Tuning an antibody Fv against a thioredoxin family protein

The starting design is an antibody Fv whose loops wrap around the start of a helix, and the loop before it, on a thioredoxin family protein from the Terrabacteria group. All structures here are modelled, and every effect on binding comes from a computed interface score rather than a measurement.

Target: MKKLMLGLAGVFALSGAFAQDTMMKSGYVEYSQKAFDSAVKMKRVLFFAASWCPSCRGADKDINSKLKTIPENLVIFKTDYDSQTALKTKYGITSQHTFVYVDAKGAALKKWSGGGLAEIVKAVDSMK

Starting design: VH: EVQLQQSGPELVKPGASVKISCKASGYTFTDYAMHWVKQSHGKSLEWVGYTLAKYDITGYNQKFKSKATLTLDNSSRTAYMELRSLTSEDSAVYYCVRFDDSNSYKGFDYWGQGTTLTVSS VL: DIKMTQSPSSMYASLGERVTITCKASQGVSSVVSWFQQKPGKSPKTLIYRTSNLADGVPSRFSGSGSGQDYSLTISSLEYEDMGIYYCLQISGDTLTFGAGTKLELK

Computed backbone of the complex, before any changes:
């Protein structure tokens, strides 16, 4: 006799979301408010990339080809330039392929355009 | 001044391949994507793909992935499009066009003069 | 696949007339829409980029507008040199789609 089992699925979904947040590590991930806030103890860089931008795709390829070289305390957030209107307003973002390094409170420490992983690491290191 | 100078007209047999060139001048070649556009019957425009030297990337319209090969030579500031297994449907004018995705972002801003390809038996 | 439906396919207009050409995307696109003019025997020429920005050397009688799915090119007062074929282009991700063109002819 099979019992109804669908009622328990919702409880486990909450556990999955919590586990994801507590396992945040260095890397290159899609921006979300939740992931960004979970990485508050990390160095956080926003990468404002547009899908229609060949140079943005070039930087994306560069970072993805060098994932293992990302410093242990750095998380890079691929941030959609077209849809992230609030973030663009907050950080004064007026063009694609723009990066923002933020402090623990989310205030901008440095903002620059162009380049890939090497420029990100250089920018983060220069602020120490 | 930015200039894009394409190779001359081509008359080829079905089944052959052809390589069309686009020589760029007046700007830093590696900083801008070079796109290719096909114009059929004097009107219909189709995007073929692009190359961007700075990041060593190439992108294709899926429709053209099996037809076209896009390459470049940084030392001569020249972009190339090779079209293979030619049929009469490949007869068209082909344009190279520079894509500006810098801060000013102007999109397609400079066009080559076009290369007429005629595929006939 | 994003389709750009350009209207009209052709039109006749008189000198000094206000002319409007439209492109409708099959779904919402970013405001990275461009307009081109092609005169007989010539390469396309960029008129408008990023929906409403006038390209260098383009007369101020040309303007562009739009958002989401609906985009337009306007010539405020038609001049003889404006005859030709006009195209829109949308760019979303790896999808670059031209409209079918509008042939503008003098009445």
């Amino acid at each position: 006799m099979k019992k109804l089992m669908l009622g328990l699925a919702g409880v486990f979904a909450l556990s999955g979301a919590f586990a994801q947040d507590t396992m945040m590590k260095s890397g290159y991930v899609e921006y979300s408010q939740k992931a960004f806030d979970s990485a508050v103890k990390m160095k956080r860089v926003l990468f404002f990339a547009a899908s229609w931008c060949p140079s943005c795709r070039g930087a994306d390829k560069d970072i993805n080809s060098k994932l293992k070289t990302i410093p242990e305390n750095l998380v890079i957030f691929k941030t959609d330039y077209d849809s992230q209107t609030a973030l663009k307003t907050k950080y004064g973002i007026t063009s694609q392929h723009t990066f923002v390094y933020v402090d623990a409170k989310g205030a901008a420490l440095k903002k620059w355009s162009g380049g890939g992983l090497a420029e990100i690491v250089k920018a983060v290191d220069s602020m120490k | 001044e930015v200039q894009l100078q394409q190779s001359g007209p081509e008359l080829v047999k079905p089944g052959a391949s052809v390589k069309i060139s686009c020589k760029a001048s007046g700007y830093t070649f590696t900083d801008y994507a070079m796109h290719w556009v096909k114009q059929s019957h004097g009107k219909s425009l189709e995007w073929v793909g692009y190359t961007l030297a700075k990041y060593d990337i190439t992108g294709y319209n899926q429709k053209f992935k099996s037809k076209a090969t896009l390459t470049l030579d940084n030392s001569s500031r020249t972009a190339y499009m090779e079209l293979r297994s030619l049929t009469s449907e490949d007869s068209a004018v082909y344009y190279c066009v520079r894509f500006d995705d810098s801060n000013s972002y102007k999109g397609f801003d400079y066009w080559g003069q076009g290369t007429t390809l005629t595929v006939s038996s | 696949d994003i389709k750009m439906t350009q209207s009209p396919s052709s039109m006749y207009a008189s000198l000094g007339e206000r002319v409007t050409i439209t492109c409708k995307a099959s779904q919402g696109v970013s405001s990275v829409v461009s307009w081109f003019q092609q005169k007989p025997g010539k390469s396309p020429k960029t008129l408008i980029y990023r929906t409403s920005n006038l390209a260098d050397g383009v007369p101020s009688r040309f303007s562009g507008s739009g958002s989401g799915q609906d985009y337009s090119l306007t010539i405020s007062s038609l001049e003889y040199e404006d005859m030709g074929i006009y195209y829109c282009l949308q760019i979303s991700g790896d999808t670059l789609t031209f409209g079918a063109g509008t042939k503008l002819e003098l009445k």

Numbering is sequential along each chain rather than by an antibody scheme. Binder residues carry VH or VL, and all others are the target's.

The target's Pro54 nestles among VH Ala33, VH Tyr50, VH Leu52 and VH Phe99, while its Trp52 meets VH Tyr105, VL Val32 and VL Ile91. VH Tyr55 and VH Ile57 lie along the helix. VH Asp101 hydrogen-bonds to Ser55, and VL Asp94 forms a salt bridge with Arg57.

What happens with VH I57F and VL G93Y together? This mutant scores far below the starting design. VH Ile57 rested on Arg57, Gly58 and Lys61, and VL Gly93 made a backbone hydrogen bond to Ser51. The mutant cannot be placed reliably, so its contacts offer no explanation.

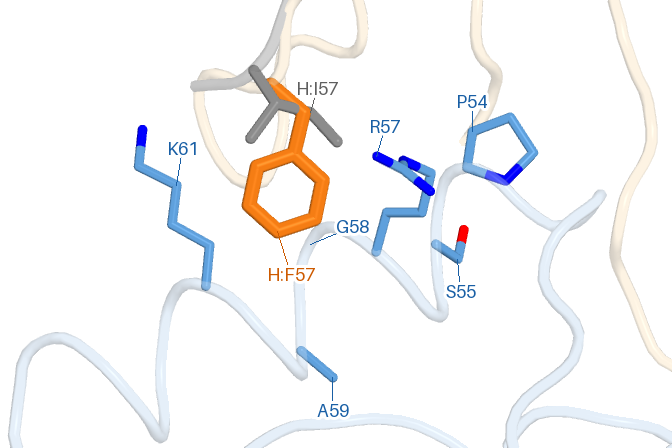
VH I57F laid onto the earlier pose, with the old side chain gray, the new one orange, and target residues including Arg57, Gly58 and Lys61 blue. The close-ups each come from a single predicted structure, whose polar contacts are dashed; a bond that most other predictions lack is treated as absent in the text.

How does VH D56K/I57N/N103G fare? Computed binding is about the same, so the starting design remains the current lead. Hydrogen bonds from VH Asp56 to Lys61 and from VH Asn103 to Ser95 disappear. In exchange, VH Asn57 bonds to the backbone of Pro54 and VL Ser30 reaches Asp82, which may balance the losses.

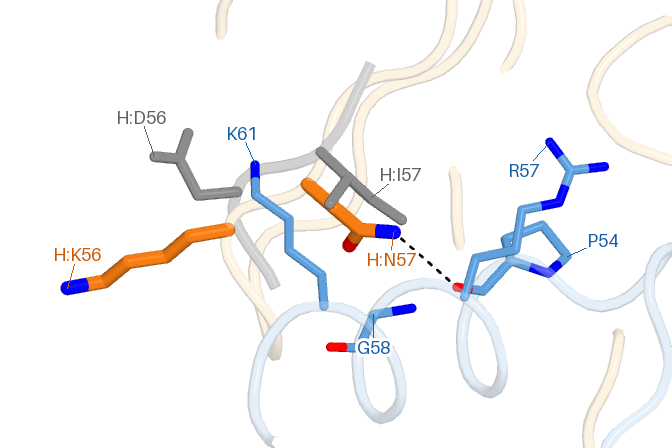
VH D56K/I57N beside target Pro54, Arg57, Gly58 and Lys61.

What about VH L52F with VL V29I/G93P? The modelled interaction gets much weaker. VH Phe52 adds contact with Ser55, but VH Ala33 leaves Pro54. VL Pro93 makes its backbone hydrogen bond to Arg57 instead of Ser51, and VL position 29 stays off the target. Proline's rigidity may distort the loop, though no change is isolated.

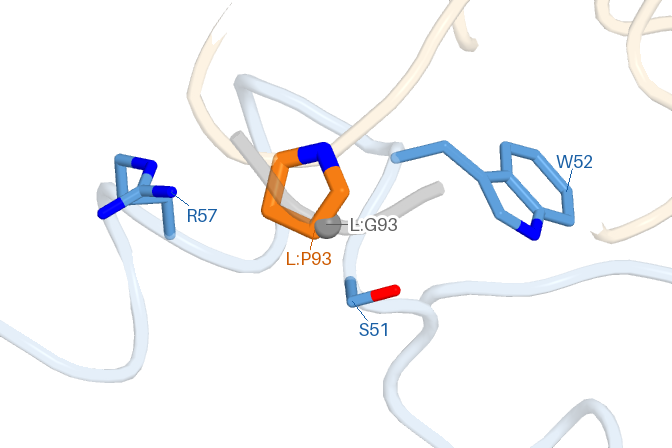
VL G93P with target Ser51, Trp52 and Arg57.

What does VH Y55W do alone? It is predicted to stabilize the complex, and this mutant becomes the current lead. Tyrosine covered Ser55, Gly58 and Ala59; tryptophan gives up Ser55 but extends to Asp62 and Gly115. Glycine and alanine leave the backbone exposed, and the broader ring probably covers that surface better.

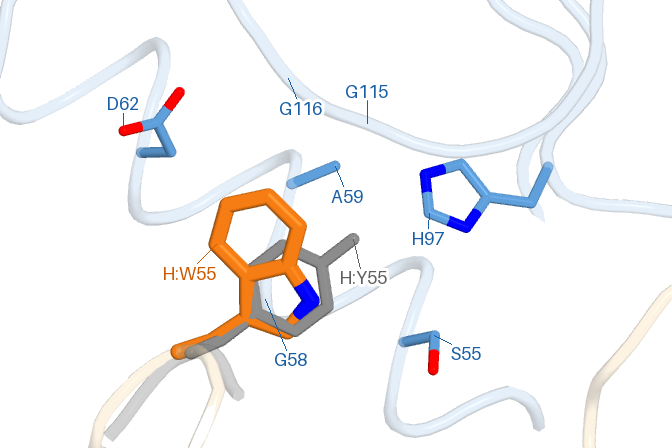
VH Y55W with target Ser55, Gly58, Ala59, Asp62 and Gly115.

How do the added acids in VH Y50D/I57E, joined by VL G93L, play out? Computed binding goes down sharply. VH Tyr50 hydrogen-bonded to Arg57 and VH Ile57 leaned on it; both replacements form salt bridges with it, while VL Leu93 keeps the backbone bond to Ser51. Stripping water from neighbouring acids may cost more than those bridges return.

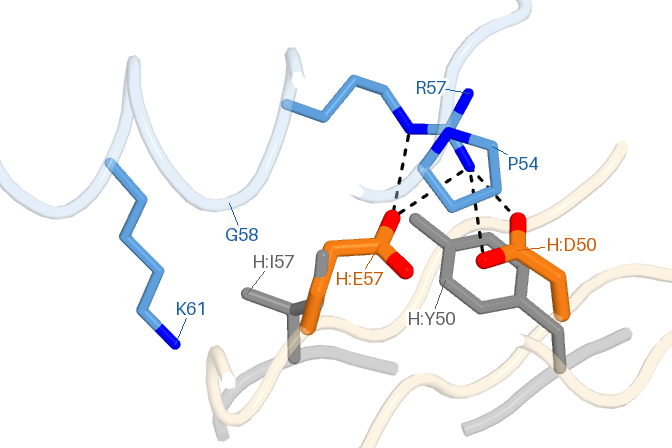
VH Y50D/I57E near target Pro54, Arg57 and Lys61.

And a second tryptophan, through VH I57W? The mutant is far inferior by the score. Where isoleucine touched Arg57 and Lys61, tryptophan spreads over Gly58, Ala59, Asp62, His97 and Gly115, much of it the patch VH Trp55 covered. The binder shifts, and VH Ala33, VH Tyr50 and VH Leu52 all lose Pro54, which plausibly outweighs the new contacts.

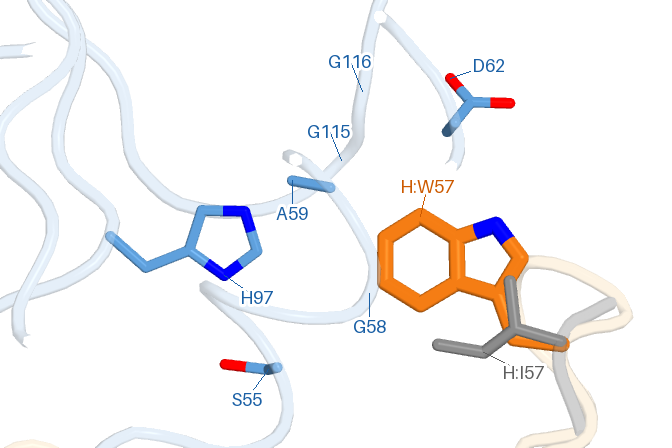
VH I57W with target Gly58, Ala59, Asp62, His97 and Gly115, the old binder laid onto the new pose.

What follows from VH W55H? It scores far below the current lead. No dependable pose emerges, so we can only infer that the smaller, more polar histidine cannot replace tryptophan over Gly58, Ala59, Asp62 and Gly115.

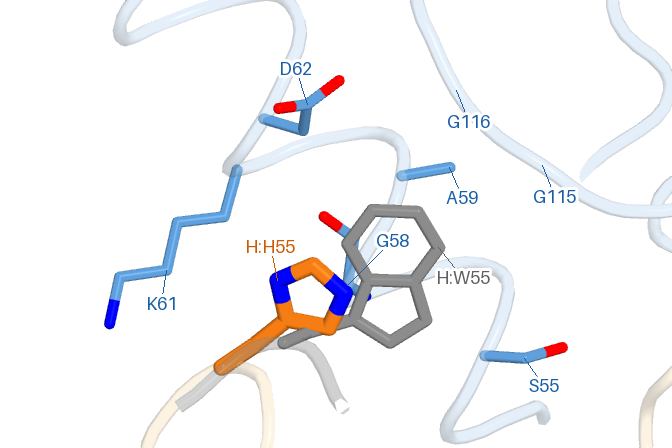
VH W55H near target Gly58, Ala59, Asp62 and Gly115.

How does the complex respond to VH F99E/S102G? The modelled interaction gets much stronger, and both changes enter the current lead. VH Glu99 touches Pro54 as phenylalanine did, and VH Gly102 preserves the backbone bond to Gln96. VL Asp94 settles against Arg57, while VH Asn103 loses a hydrogen bond to Ser113. These modest differences do not explain so large a gain.

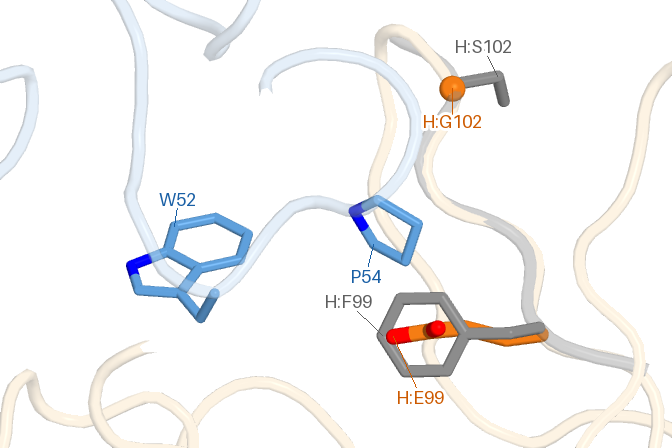
VH F99E/S102G with target Trp52 and Pro54.

Where does VH D56N/N103V/Y105F land? It is predicted to destabilize the complex greatly. VH Asn56 loses the backbone bond to Lys61, and VH Val103 finds no lasting partner. VH Phe105 reaches beyond Trp52 to Cys53, Pro54 and Gln96. As the binder shifts, Arg57 gains a salt bridge to VH Glu99 but loses its hydrogen bond to VH Tyr50 and its contact with VH Ile57, apparently a poor trade overall.

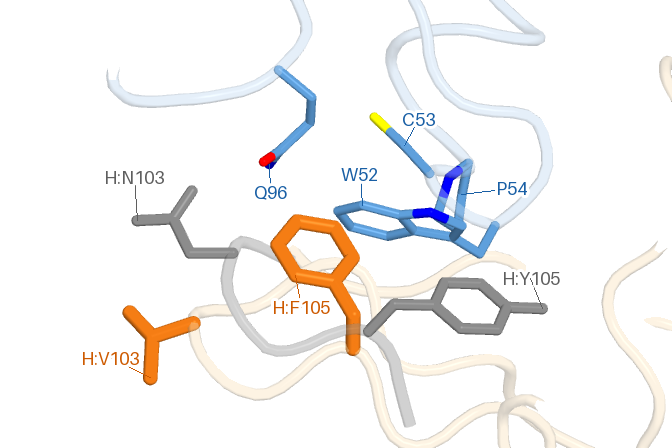
VH N103V/Y105F with target Trp52, Cys53, Pro54 and Gln96, the old binder laid onto the new pose.

What if VH W55Y/E99F is paired with VL I91F? Computed binding goes down steeply. VH Tyr55 lacks tryptophan's reach to Ala59 and Gly115, VH Phe99 joins VL Phe91 against Trp52, and backbone bonds to Gln96 vanish. Undoing earlier changes probably contributes, although the VL change may share the blame.

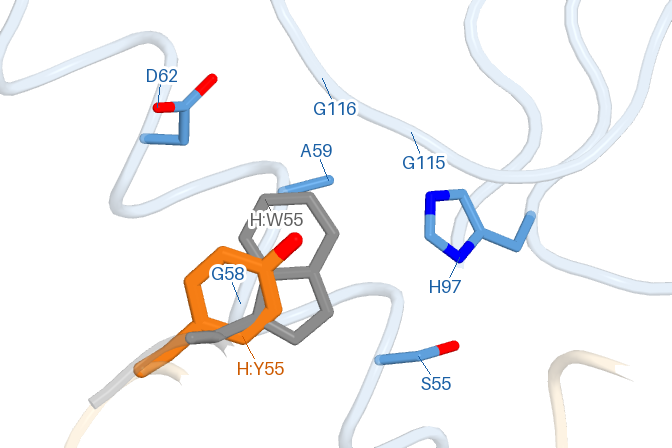
VH W55Y with target Gly58, Ala59, Asp62 and Gly115.

How does VH Y50F/I57D compare? It is far inferior to the current lead by the score. Without its hydroxyl, VH Phe50 cannot hydrogen-bond to Arg57 and only grazes it, also leaving Pro54. VH Asp57 replaces nonpolar contact with a salt bridge to Lys61, which seems insufficient compensation.

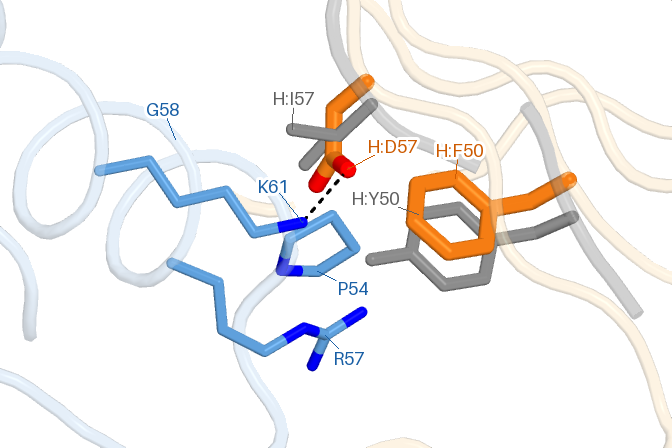
VH Y50F/I57D beside target Pro54, Arg57 and Lys61.

What comes of combining VH L52F/I57W with VL G93Y? This mutant scores above the current lead and replaces it. VL Gly93 only brushed the target, whereas VL Tyr93 hydrogen-bonds to the backbones of Ala49, Ala50 and Ser51 and lies against Arg57, Asp60 and Lys78. VH Phe52 holds Pro54 and adds Ser55. In a shifted pose, VH Trp57 takes over Gly58 and Ala59, VH Trp55 moves to His97 and Gly114, and VH Glu99 forms a salt bridge with Arg57.

Each of these changes appeared earlier in a mutant that scored far lower. Their value seems to depend on context, perhaps because the shifted pose needs support from both chains.

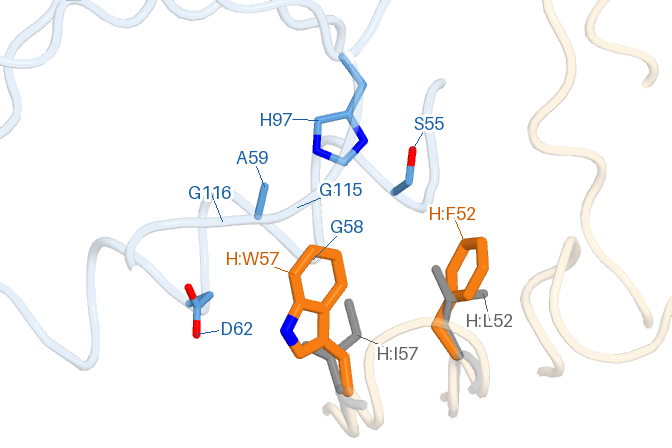
VH L52F/I57W with target Ser55, Gly58, Ala59 and His97, the old binder laid onto the new pose.

What is the effect of VH Y105H with VL S30L/Y93M? The modelled interaction gets weaker. VL Met93 still touches Ser51, Arg57 and Asp60 but lacks tyrosine's hydrogen bonds, and VH His105 stays on Trp52 without bonding to its backbone. Bonds to Gln96 also go. VL Leu30 gains Asp80, probably too little to offset these losses.

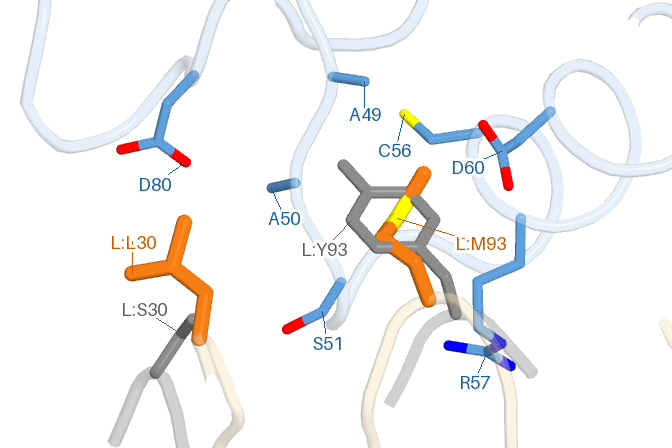
VL S30L/Y93M with target Ala49, Ala50, Ser51, Arg57, Asp60 and Asp80.

What does VH E99F do by itself? Computed binding goes down markedly. Phenylalanine still touches Pro54 but cannot form the salt bridge to Arg57, which pairs with VL Asp94 instead. VH Ala33 and VH Phe52 also lose Pro54. This isolates the value of VH Glu99 here, and suggests that it helps hold the pose.

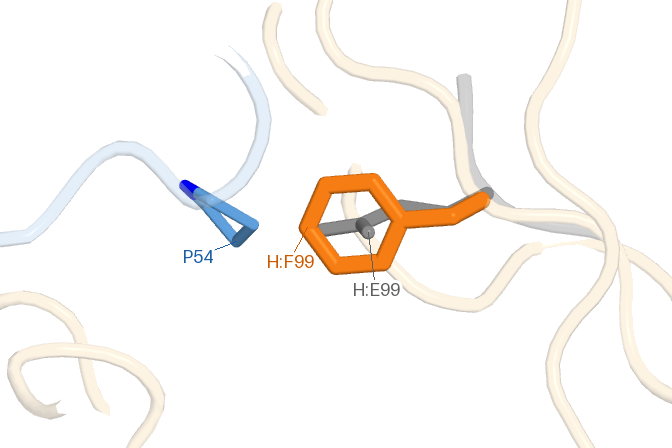
VH E99F beside target Pro54, the old binder laid onto the new pose.

The best design overall carries VH L52F/Y55W/I57W/F99E/S102G and VL G93Y. It scores far above the start, and its interface is predicted with confidence.

Final design: VH: EVQLQQSGPELVKPGASVKISCKASGYTFTDYAMHWVKQSHGKSLEWVGYTFAKWDWTGYNQKFKSKATLTLDNSSRTAYMELRSLTSEDSAVYYCVREDDGNSYKGFDYWGQGTTLTVSS VL: DIKMTQSPSSMYASLGERVTITCKASQGVSSVVSWFQQKPGKSPKTLIYRTSNLADGVPSRFSGSGSGQDYSLTISSLEYEDMGIYYCLQISYDTLTFGAGTKLELK

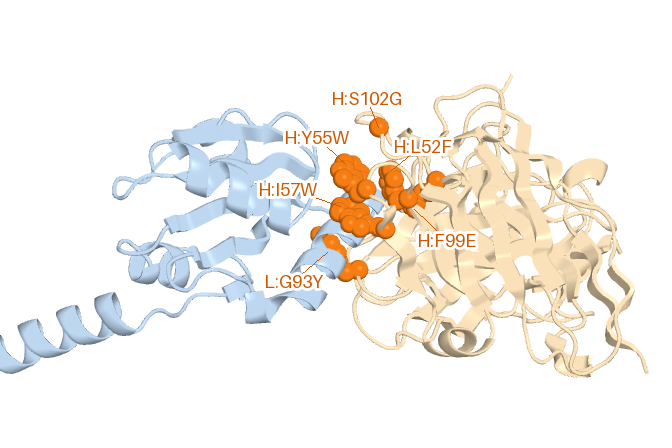
The whole final complex, with the target pale blue, the binder pale orange and side chains that differ from the start as orange spheres.

Against this target, the predictions favor broad aromatic rings at VH 55 and VH 57, covering the surface from Gly58 and Ala59 across to His97 and Gly115. They favor keeping Pro54 enclosed by VH Ala33 and VH Phe52, with glutamate at VH 99 within reach of Arg57. They also favor hydrogen bonds to the target's backbone, supplied by VL Tyr93, VH Asp101 and VH Tyr105. Tryptophan at VH 57 is favored only in combination, here with VH Phe52 and VL Tyr93 in a design already carrying VH F99E/S102G.

The predictions disfavor histidine at VH 55, a return to phenylalanine at VH 99, and combinations that put an acid at VH 57, even though it forms a salt bridge. Added contacts that come at the cost of the grip on Pro54 are expected to weaken binding.